# Shaping a minibinder against a Clostridium DUF4280 protein

The target is a DUF4280 domain-containing protein from Clostridium, or possibly one domain of it: MASEYIVRGAEMKCNCGSNKRKINLPVSHGSYVNEEKCGTTKPILNSDDKTEENISYFGVCPLHGKEEERIDVIDDKGNLISNGKKCKLELGGEWQVTKEDYLVDGKPALTTDSIMFTNCGGIITFLTSGQED

The starting design is a 75-residue minibinder: RRFMKNIKVKKLSENLYLFAVDVDKVGDFTDEEVKELIEETFEEFAKLKGVKILSFFGNVDQKELDRLVEEVKRR

This is the structural model for those sequences.
């Protein structure tokens, strides 16, 4: 199973979250998958893309969520979860398992093998590379 | 001081990952809680990717990490 570079729109999950998220890249670093074929529609993420501009909270988390911050969500299965503990998305960790020999704007590219541990015990993994339209 | 900043993960081959956890910097979790978190996450990941996991717990700087990687590669 070969890894693929992560581009904007890759699906990711947190181990305790109710909802998957797509990674965002508001401003491209200037590297693209299949640029000759796809143009600038598949910008590659790098190891600096680790902030709230890139990663949204994963809905609610019964195990690690904020006891004092309660929200209603529709989970990925369509179920209403009322008064759930909001996912504690405390970023500040580093992307692990990056492509060290392929630099995007001077930093290693993210791949489908990349993992991030959050400061609250969450573990973010990728489900897709984002490369399929 | 969140323990997650002290975890290093390396992909050693298509089938093998190395986890290095610096337990001296994980003040809010016990060693067993850290191990369980890693094991649960990587069992799911290992099933999806078809990989094995090698874990090391201790104060691991870059020199020791490089040594562990080289030692595993000699196999």
């Amino acid at each position: 199973m070969a890894s693929e570079y992560i581009v904007r729109g890759a699906e990711m999950k947190c181990n305790c979250g109710s909802n998957k998220r797509k990674i965002n890249l508001p401003v491209s670093h200037g590297s693209y998958v299949n640029e000759e074929k796809c143009g600038t529609t598949k910008p590659i993420l790098n190891s600096d893309d680790k902030t709230e501009e890139n990663i949204s909270y994963f809905g609610v988390c019964p195990l690690h969520g904020k006891e004092e911050e309660r929200i209603d969500v529709i989970d990925d299965k369509g179920n209403l979860i009322s008064n759930g503990k909001k996912c504690k998305l405390e970023l500040g960790g580093e992307w692990q398992v990056t492509k060290e020999d392929y630099l995007v704007d001077g930093k290693p590219a993210l791949t489908t093998d990349s993992i991030m541990f959050t400061n609250c015990g969450g573990i973010i993994t990728f489900l897709t590379s984002g490369q399929e339209d | 001081r969140r323990f997650m900043k002290n975890i290093k993960v390396k992909k050693l081959s298509e089938n093998l990952y190395l986890f290095a956890v610096d337990v001296d910097k994980v003040g809010d979790f016990t060693d067993e809680e850290v191990k369980e978190l890693i094991e649960e996450t990587f069992e799911e990941f290992a099933k999806l990717k078809g990989v094995k996991i090698l874990s090391f717990f201790g104060n691991v700087d870059q020199k020791e990490l490089d040594r562990l990687v080289e030692e595993v590669k000699r196999r």

The site combines the target's hydrophobic Val97, Ile115, Phe117 and Ile123 with its polar Lys13, Gln96 and Asp113. The binder meets it with an N-terminal loop, two strands and a helix. Every structure and binding effect described here is computed, not measured.

Each trial makes swaps in the parent, the best binder so far. Residues belong to the binder unless marked as the target's.

## The strands and their flanks

Trial 1, Met4→Arg + Val9→Lys + Gln62→Asp, is predicted to be strongly unfavorable for binding. In the parent, loop residue Met4 and strand 1 residue Val9 both rest on target Phe117, while Gln62 in helix 2 has no lasting contact. The variant cannot be placed reliably, plausibly because two positive charges land on a hydrophobic patch.

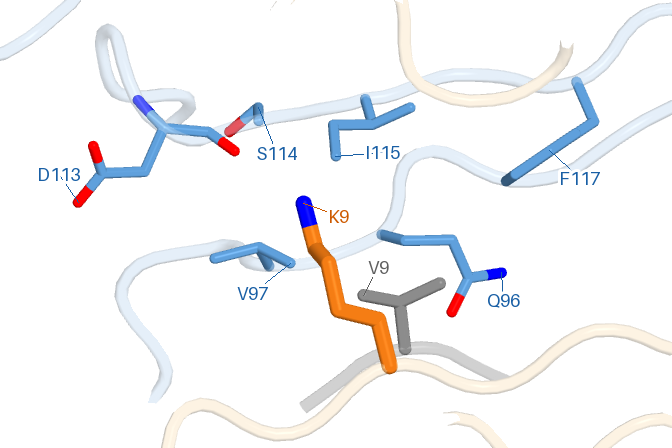
Val9→Lys overlaid on the parent's pose, with the old side chain gray, the new one orange and target residues, including Gln96, Val97 and Phe117, blue. Dashes in these pictures mark polar contacts in a single prediction; some don't hold up in repeat predictions, and the text doesn't count them.

Following Arg1→Ser + Tyr17→Trp + Asp24→Ser in trial 2, the target is expected to be bound far better. On strand 2, Tyr17 lies against target Val97 and hydrogen-bonds to target Asp113; tryptophan packs against both. Ser1 grazes target Asn119, loop position 24 stays out of contact, and Glu44 loses its salt bridge to target Lys13. The broader indole ring may cover the site better, though its share of the gain is not isolated. This design becomes the parent.

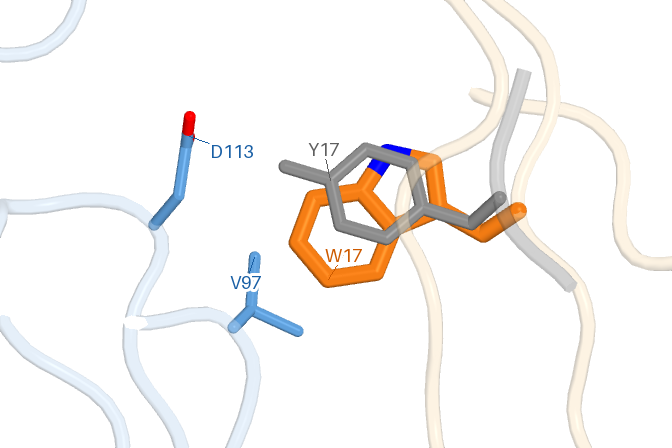
Tyr17→Trp beside target Val97 and Asp113.

Trial 3, Ser1→Gln + Lys8→Tyr + Lys49→His, computes as strongly negative for binding. Gln1 still brushes target Asn119, while Tyr8 loses a faint contact with target Gln96. In helix 1, His49 gains a hydrogen bond to the backbone of target Thr112, and Thr41 gains one to target Asn15. These contacts do not explain the drop.

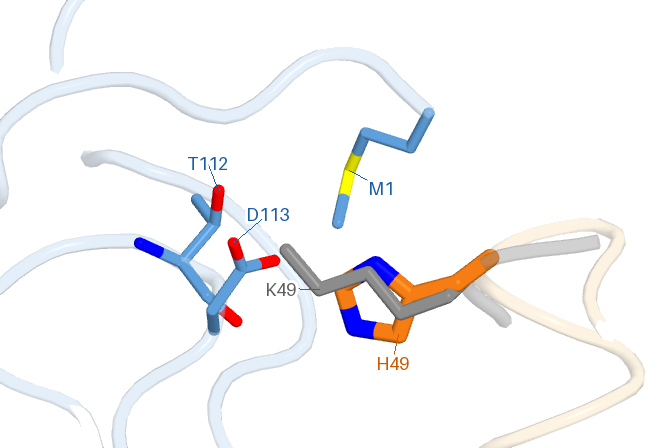
Lys49→His near target Thr112 and Asp113, with the parent overlaid on the new pose.

In trial 4, Met4→Thr + Ile7→Ser + Trp17→Ile weakens predicted binding. Thr4 adds a hydrogen bond to target Asn119, but the binder shifts, position 7 loses its backbone hydrogen bond to target Gln96, and Ile17 falls out of contact. The loop's gains apparently cannot offset the strands' losses.

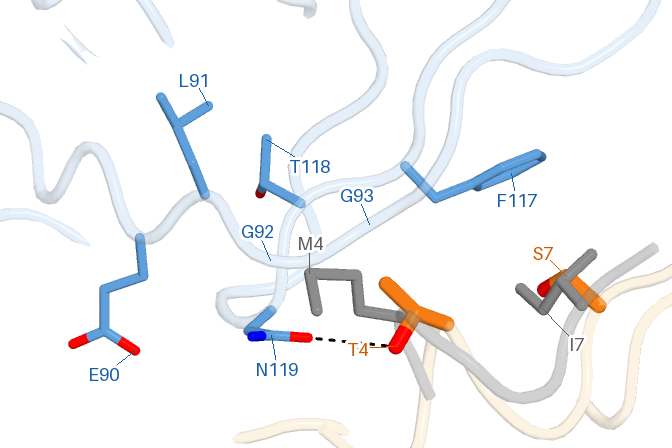
Met4→Thr and Ile7→Ser near target Phe117, Thr118 and Asn119.

Trial 5, Ile7→Leu, is modelled as roughly neutral for binding. Leucine keeps both the backbone bond to target Gln96 and the packing on target Phe117, suggesting that this strand 1 position accepts either branching pattern. The parent retains isoleucine.

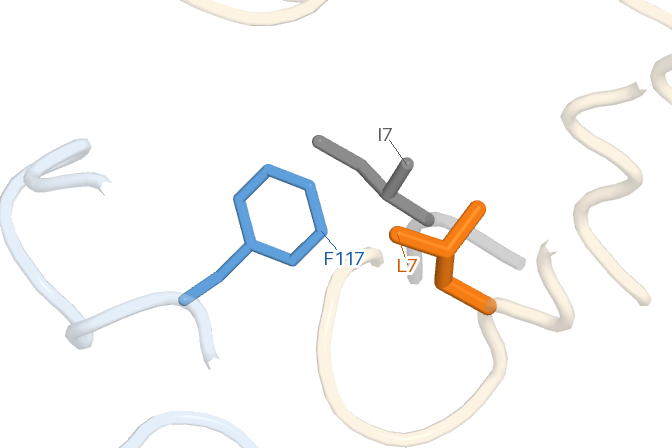
Ile7→Leu beside target Phe117.

After Val9→Lys + Ser13→Gly + Trp17→Tyr in trial 6, the target is expected to be bound far worse. The parent's Val9 nestles among target Gln96, Val97, Ile115 and Phe117, probably a poor home for a charge. No dependable pose emerges, and the smaller ring at 17 or a flexible glycine at the noncontacting strand position 13 could also contribute.

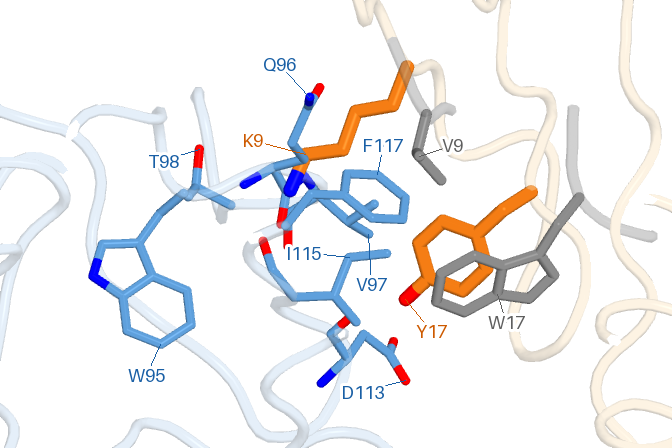
Val9→Lys and Trp17→Tyr overlaid on the parent's pose, near target Val97, Asp113 and Phe117.

Against the parent, trial 7's Val9→Leu + Phe19→Tyr + Leu48→Gln computes as sharply negative for binding. The binder shifts, and Leu9 keeps target Val97 and Ile115 but loses the backbone bond to target Gln96. Tyr19 on strand 2 leaves target Phe117, and Gln48 in helix 1 gives up leucine's packing on target Thr125. Being hydrophobic may not suffice at position 9, though the two more polar swaps cloud that reading.

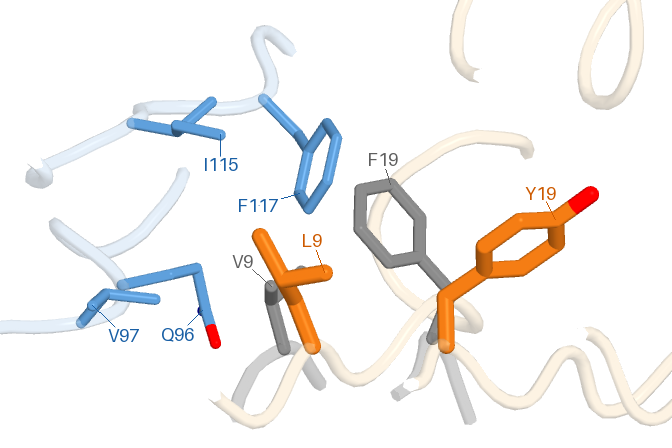
Val9→Leu and Phe19→Tyr with target Gln96, Val97, Ile115 and Phe117.

In trial 8, Met4→His + Val9→Gln + Thr41→Ala greatly weakens modelled binding. His4 leaves target Phe117 for target Gly92, Gln9 holds only target Val97, and Ala41 touches target Asn15 and Ile123. In the shifted pose both backbone bonds to target Gln96 disappear, suggesting that strand 1 has slipped from its anchor.

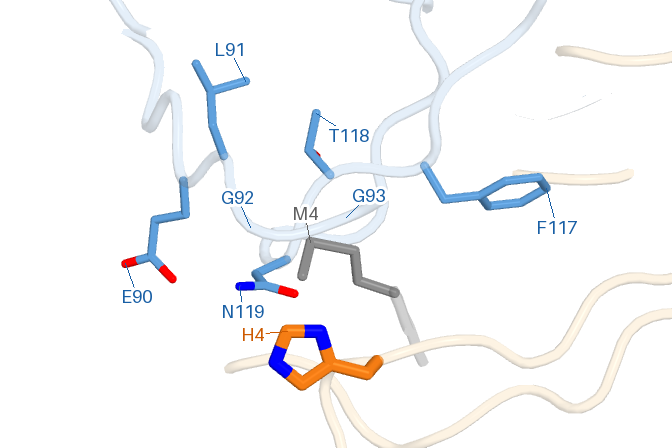
Met4→His near target Gly92, Phe117 and Thr118.

Trial 9, Lys11→Arg + Trp17→Lys + Lys49→Asp, is predicted to be highly unfavorable for binding. In the parent, Lys11 on strand 1 forms a salt bridge with target Asp113, Trp17 packs against that same residue, and Lys49 only skims the surface. The variant finds no reliable placement. Extra positive charge near the aspartate seems no substitute for an aromatic ring.

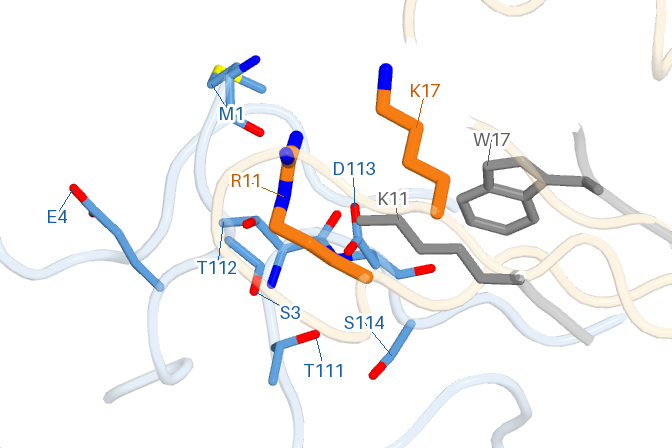
Lys11→Arg and Trp17→Lys overlaid on the parent's pose, near target Thr112 and Asp113.

Following Ser1→Leu + Ile7→Met + Trp17→Glu in trial 10, the target should be bound far worse, according to the prediction. Again the pose is too uncertain to read. Methionine keeps position 7 hydrophobic, so the likelier culprit is Glu17, which removes the ring from target Val97 and could repel target Asp113.

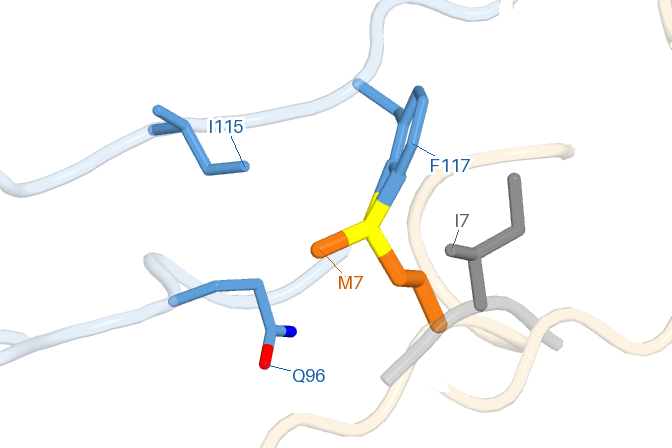
Ile7→Met with target Gln96, Ile115 and Phe117.

## The N-terminal loop and strand 1

Trial 11, Ser1→Arg + Met4→Ala + Lys8→Glu, computes as negative for binding. Arg1 loses the light touch on target Asn119, while Glu8 still grazes target Gln96. Ala4 stays on target Phe117 and Thr118 and adds a backbone bond to target Asn119. Alanine may bury less surface than methionine, but the contacts offer no clear cause.

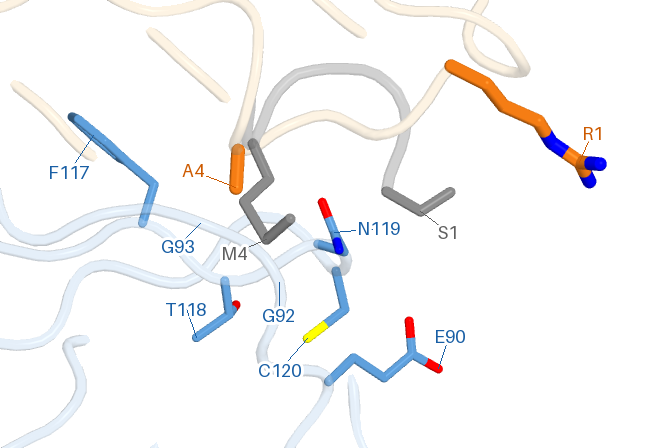
Met4→Ala and Ser1→Arg near target Phe117, Thr118 and Asn119.

In trial 12, Lys8→His + Val9→Trp + Lys11→Tyr severely weakens predicted binding. Trp9 reaches target Gln96 and Val97 but no longer target Ile115 or Phe117. His8 and Tyr11 make no lasting contact, so the salt bridge to target Asp113 is gone. The binder shifts and Ile7 loses its backbone bond, as might happen if tryptophan were too bulky to let the strand lie close.

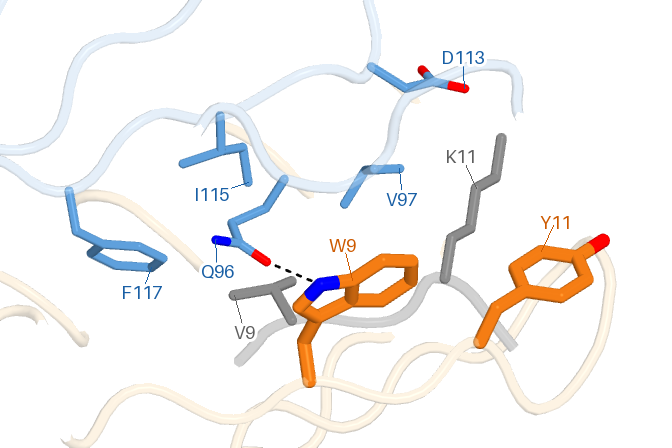
Val9→Trp and Lys11→Tyr near target Gln96, Val97 and Asp113.

The modelled effect of trial 13, Ser1→Arg + Met4→Leu + Trp17→Tyr, is strongly unfavorable for binding. Arg1 is out of contact, and Leu4 trades target Phe117 and Thr118 for target Gly121. Tyr17 recovers its hydrogen bond to target Asp113, which apparently does not make up for the packing lost at positions 4 and 17.

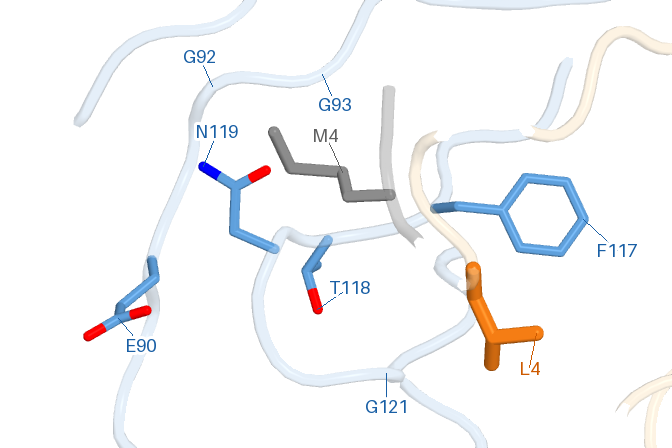
Met4→Leu near target Phe117, Thr118 and Gly121.

With Ser1→Arg + Ala20→Thr + Asp31→Glu in trial 14, the target is expected to be bound worse than by the parent. Arg1 now forms a salt bridge with target Glu90, and Thr41 hydrogen-bonds to the backbone of target Gly121. Strand position 20 and loop position 31 have no stable contact before or after, leaving the decline unexplained.

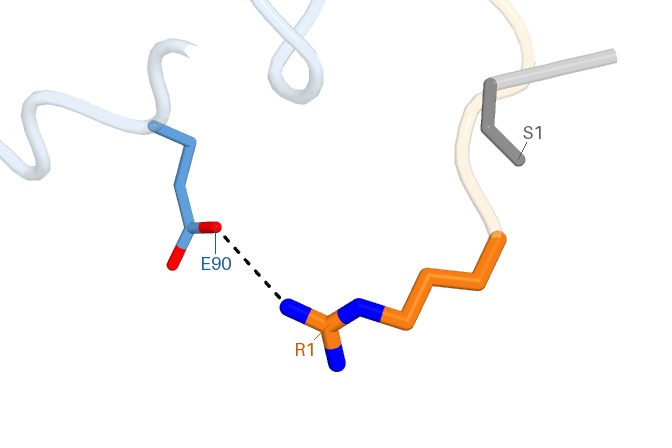
Ser1→Arg beside target Glu90, with the parent overlaid on the new pose.

## Around helix 1 and strand 2

Trial 15, Val34→Pro, computes as positive for binding. Neither residue engages the target from this loop ahead of helix 1, but Glu44 in that helix gains a hydrogen bond to target Asn15. Proline restricts the backbone and may help position the helix. The swap is carried into the new parent.

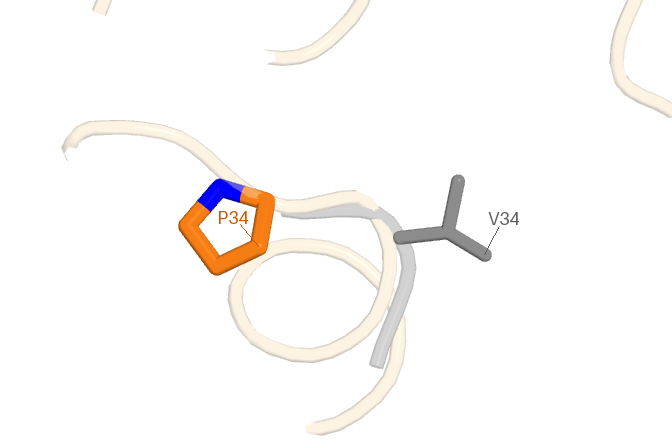
Val34→Pro, with the parent overlaid on the new pose and no target residue near enough to draw.

In trial 16, Phe19→Val weakens predicted binding. Phenylalanine reaches from strand 2 to target Phe117, and the shorter valine loses that contact. As a lone swap, this is good evidence that the ring's reach matters.

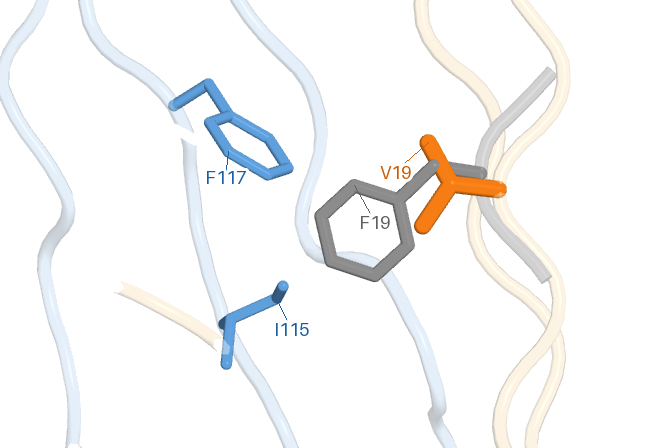
Phe19→Val with target Ile115 and Phe117.

Trial 17, Leu12→Ile + Thr41→Ile + Leu54→Val, is predicted to be favorable for binding. Thr41 rests only on target Ile123, whereas Ile41 spans target Phe117, Gly121 and Ile123. Replacing a hydroxyl with hydrocarbon plausibly suits this nonpolar surface, although strand positions 12 and 54, both out of contact, could help indirectly. All three swaps join the parent.

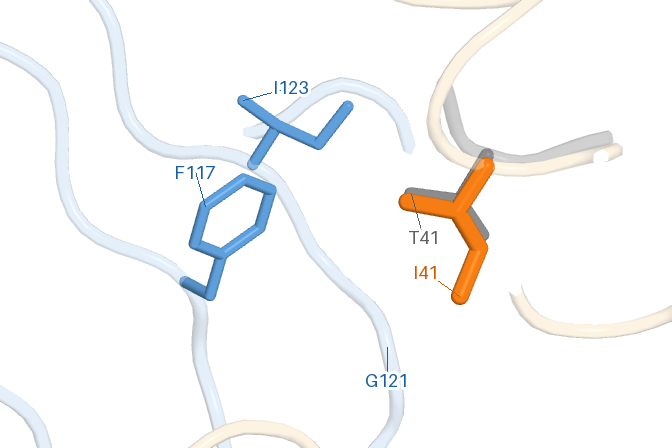
Thr41→Ile with target Phe117, Gly121 and Ile123.

Following Glu14→Ser + Ile41→Val + Phe45→Asp in trial 18, the target is expected to be bound far worse. Loop position 14 loses a glancing contact with target Met1, and Val41 retains only target Ile123. Asp45 abandons phenylalanine's packing on target Ile115 and Ile123, the binder shifts, and Glu44 leaves target Asn15. The helix has probably lost too much of its hydrophobic face.

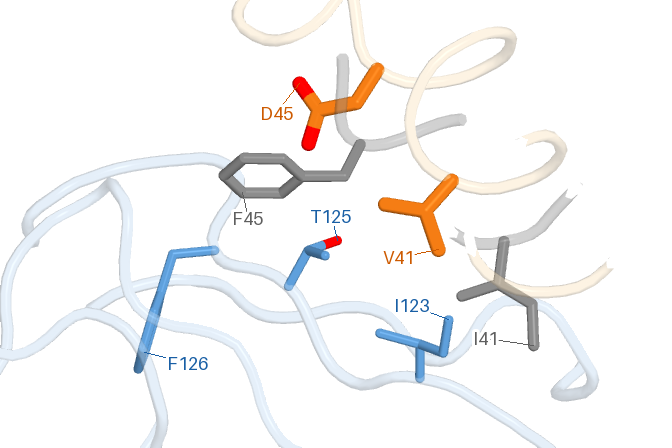
Ile41→Val and Phe45→Asp near target Ile123, Thr125 and Phe126, with the parent overlaid on the new pose.

## The whole interface

The best design comes from trial 17 and is predicted to bind far better than the start. It carries Arg1→Ser + Leu12→Ile + Tyr17→Trp + Asp24→Ser + Val34→Pro + Thr41→Ile + Leu54→Val.

Its sequence is: SRFMKNIKVKKISENLWLFAVDVSKVGDFTDEEPKELIEEIFEEFAKLKGVKIVSFFGNVDQKELDRLVEEVKRR

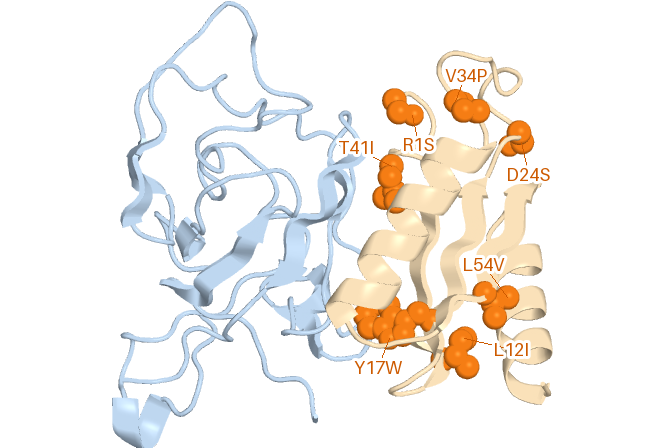
The final complex, with the target pale blue, the binder pale orange and side chains that differ from the start as orange spheres.

The predictions favor a binder that lays strand 1 against target Gln96, with backbone hydrogen bonds from positions 7 and 9. Isoleucine or leucine serves at 7, and compact valine is preferred at 9. Met4, Phe19 and Ile41 complete a hydrophobic cluster around target Phe117, while Phe45 covers target Ile115 and Ile123.

At the rim, they favor a broad tryptophan at 17 over target Val97 and Asp113, with Lys11 supplying the salt bridge. A small serine at 1 sits by target Asn119, Glu44 hydrogen-bonds to target Asn15, and proline at 34 helps from outside the interface.

They disfavor charges at 9, 17 and 45, extra bulk at 9, and smaller side chains at 17 and 19, although most of that evidence comes from combined swaps. New hydrogen bonds and salt bridges often appear in designs predicted to bind worse, so avoid trading hydrophobic packing or the strand's backbone bonds to get them.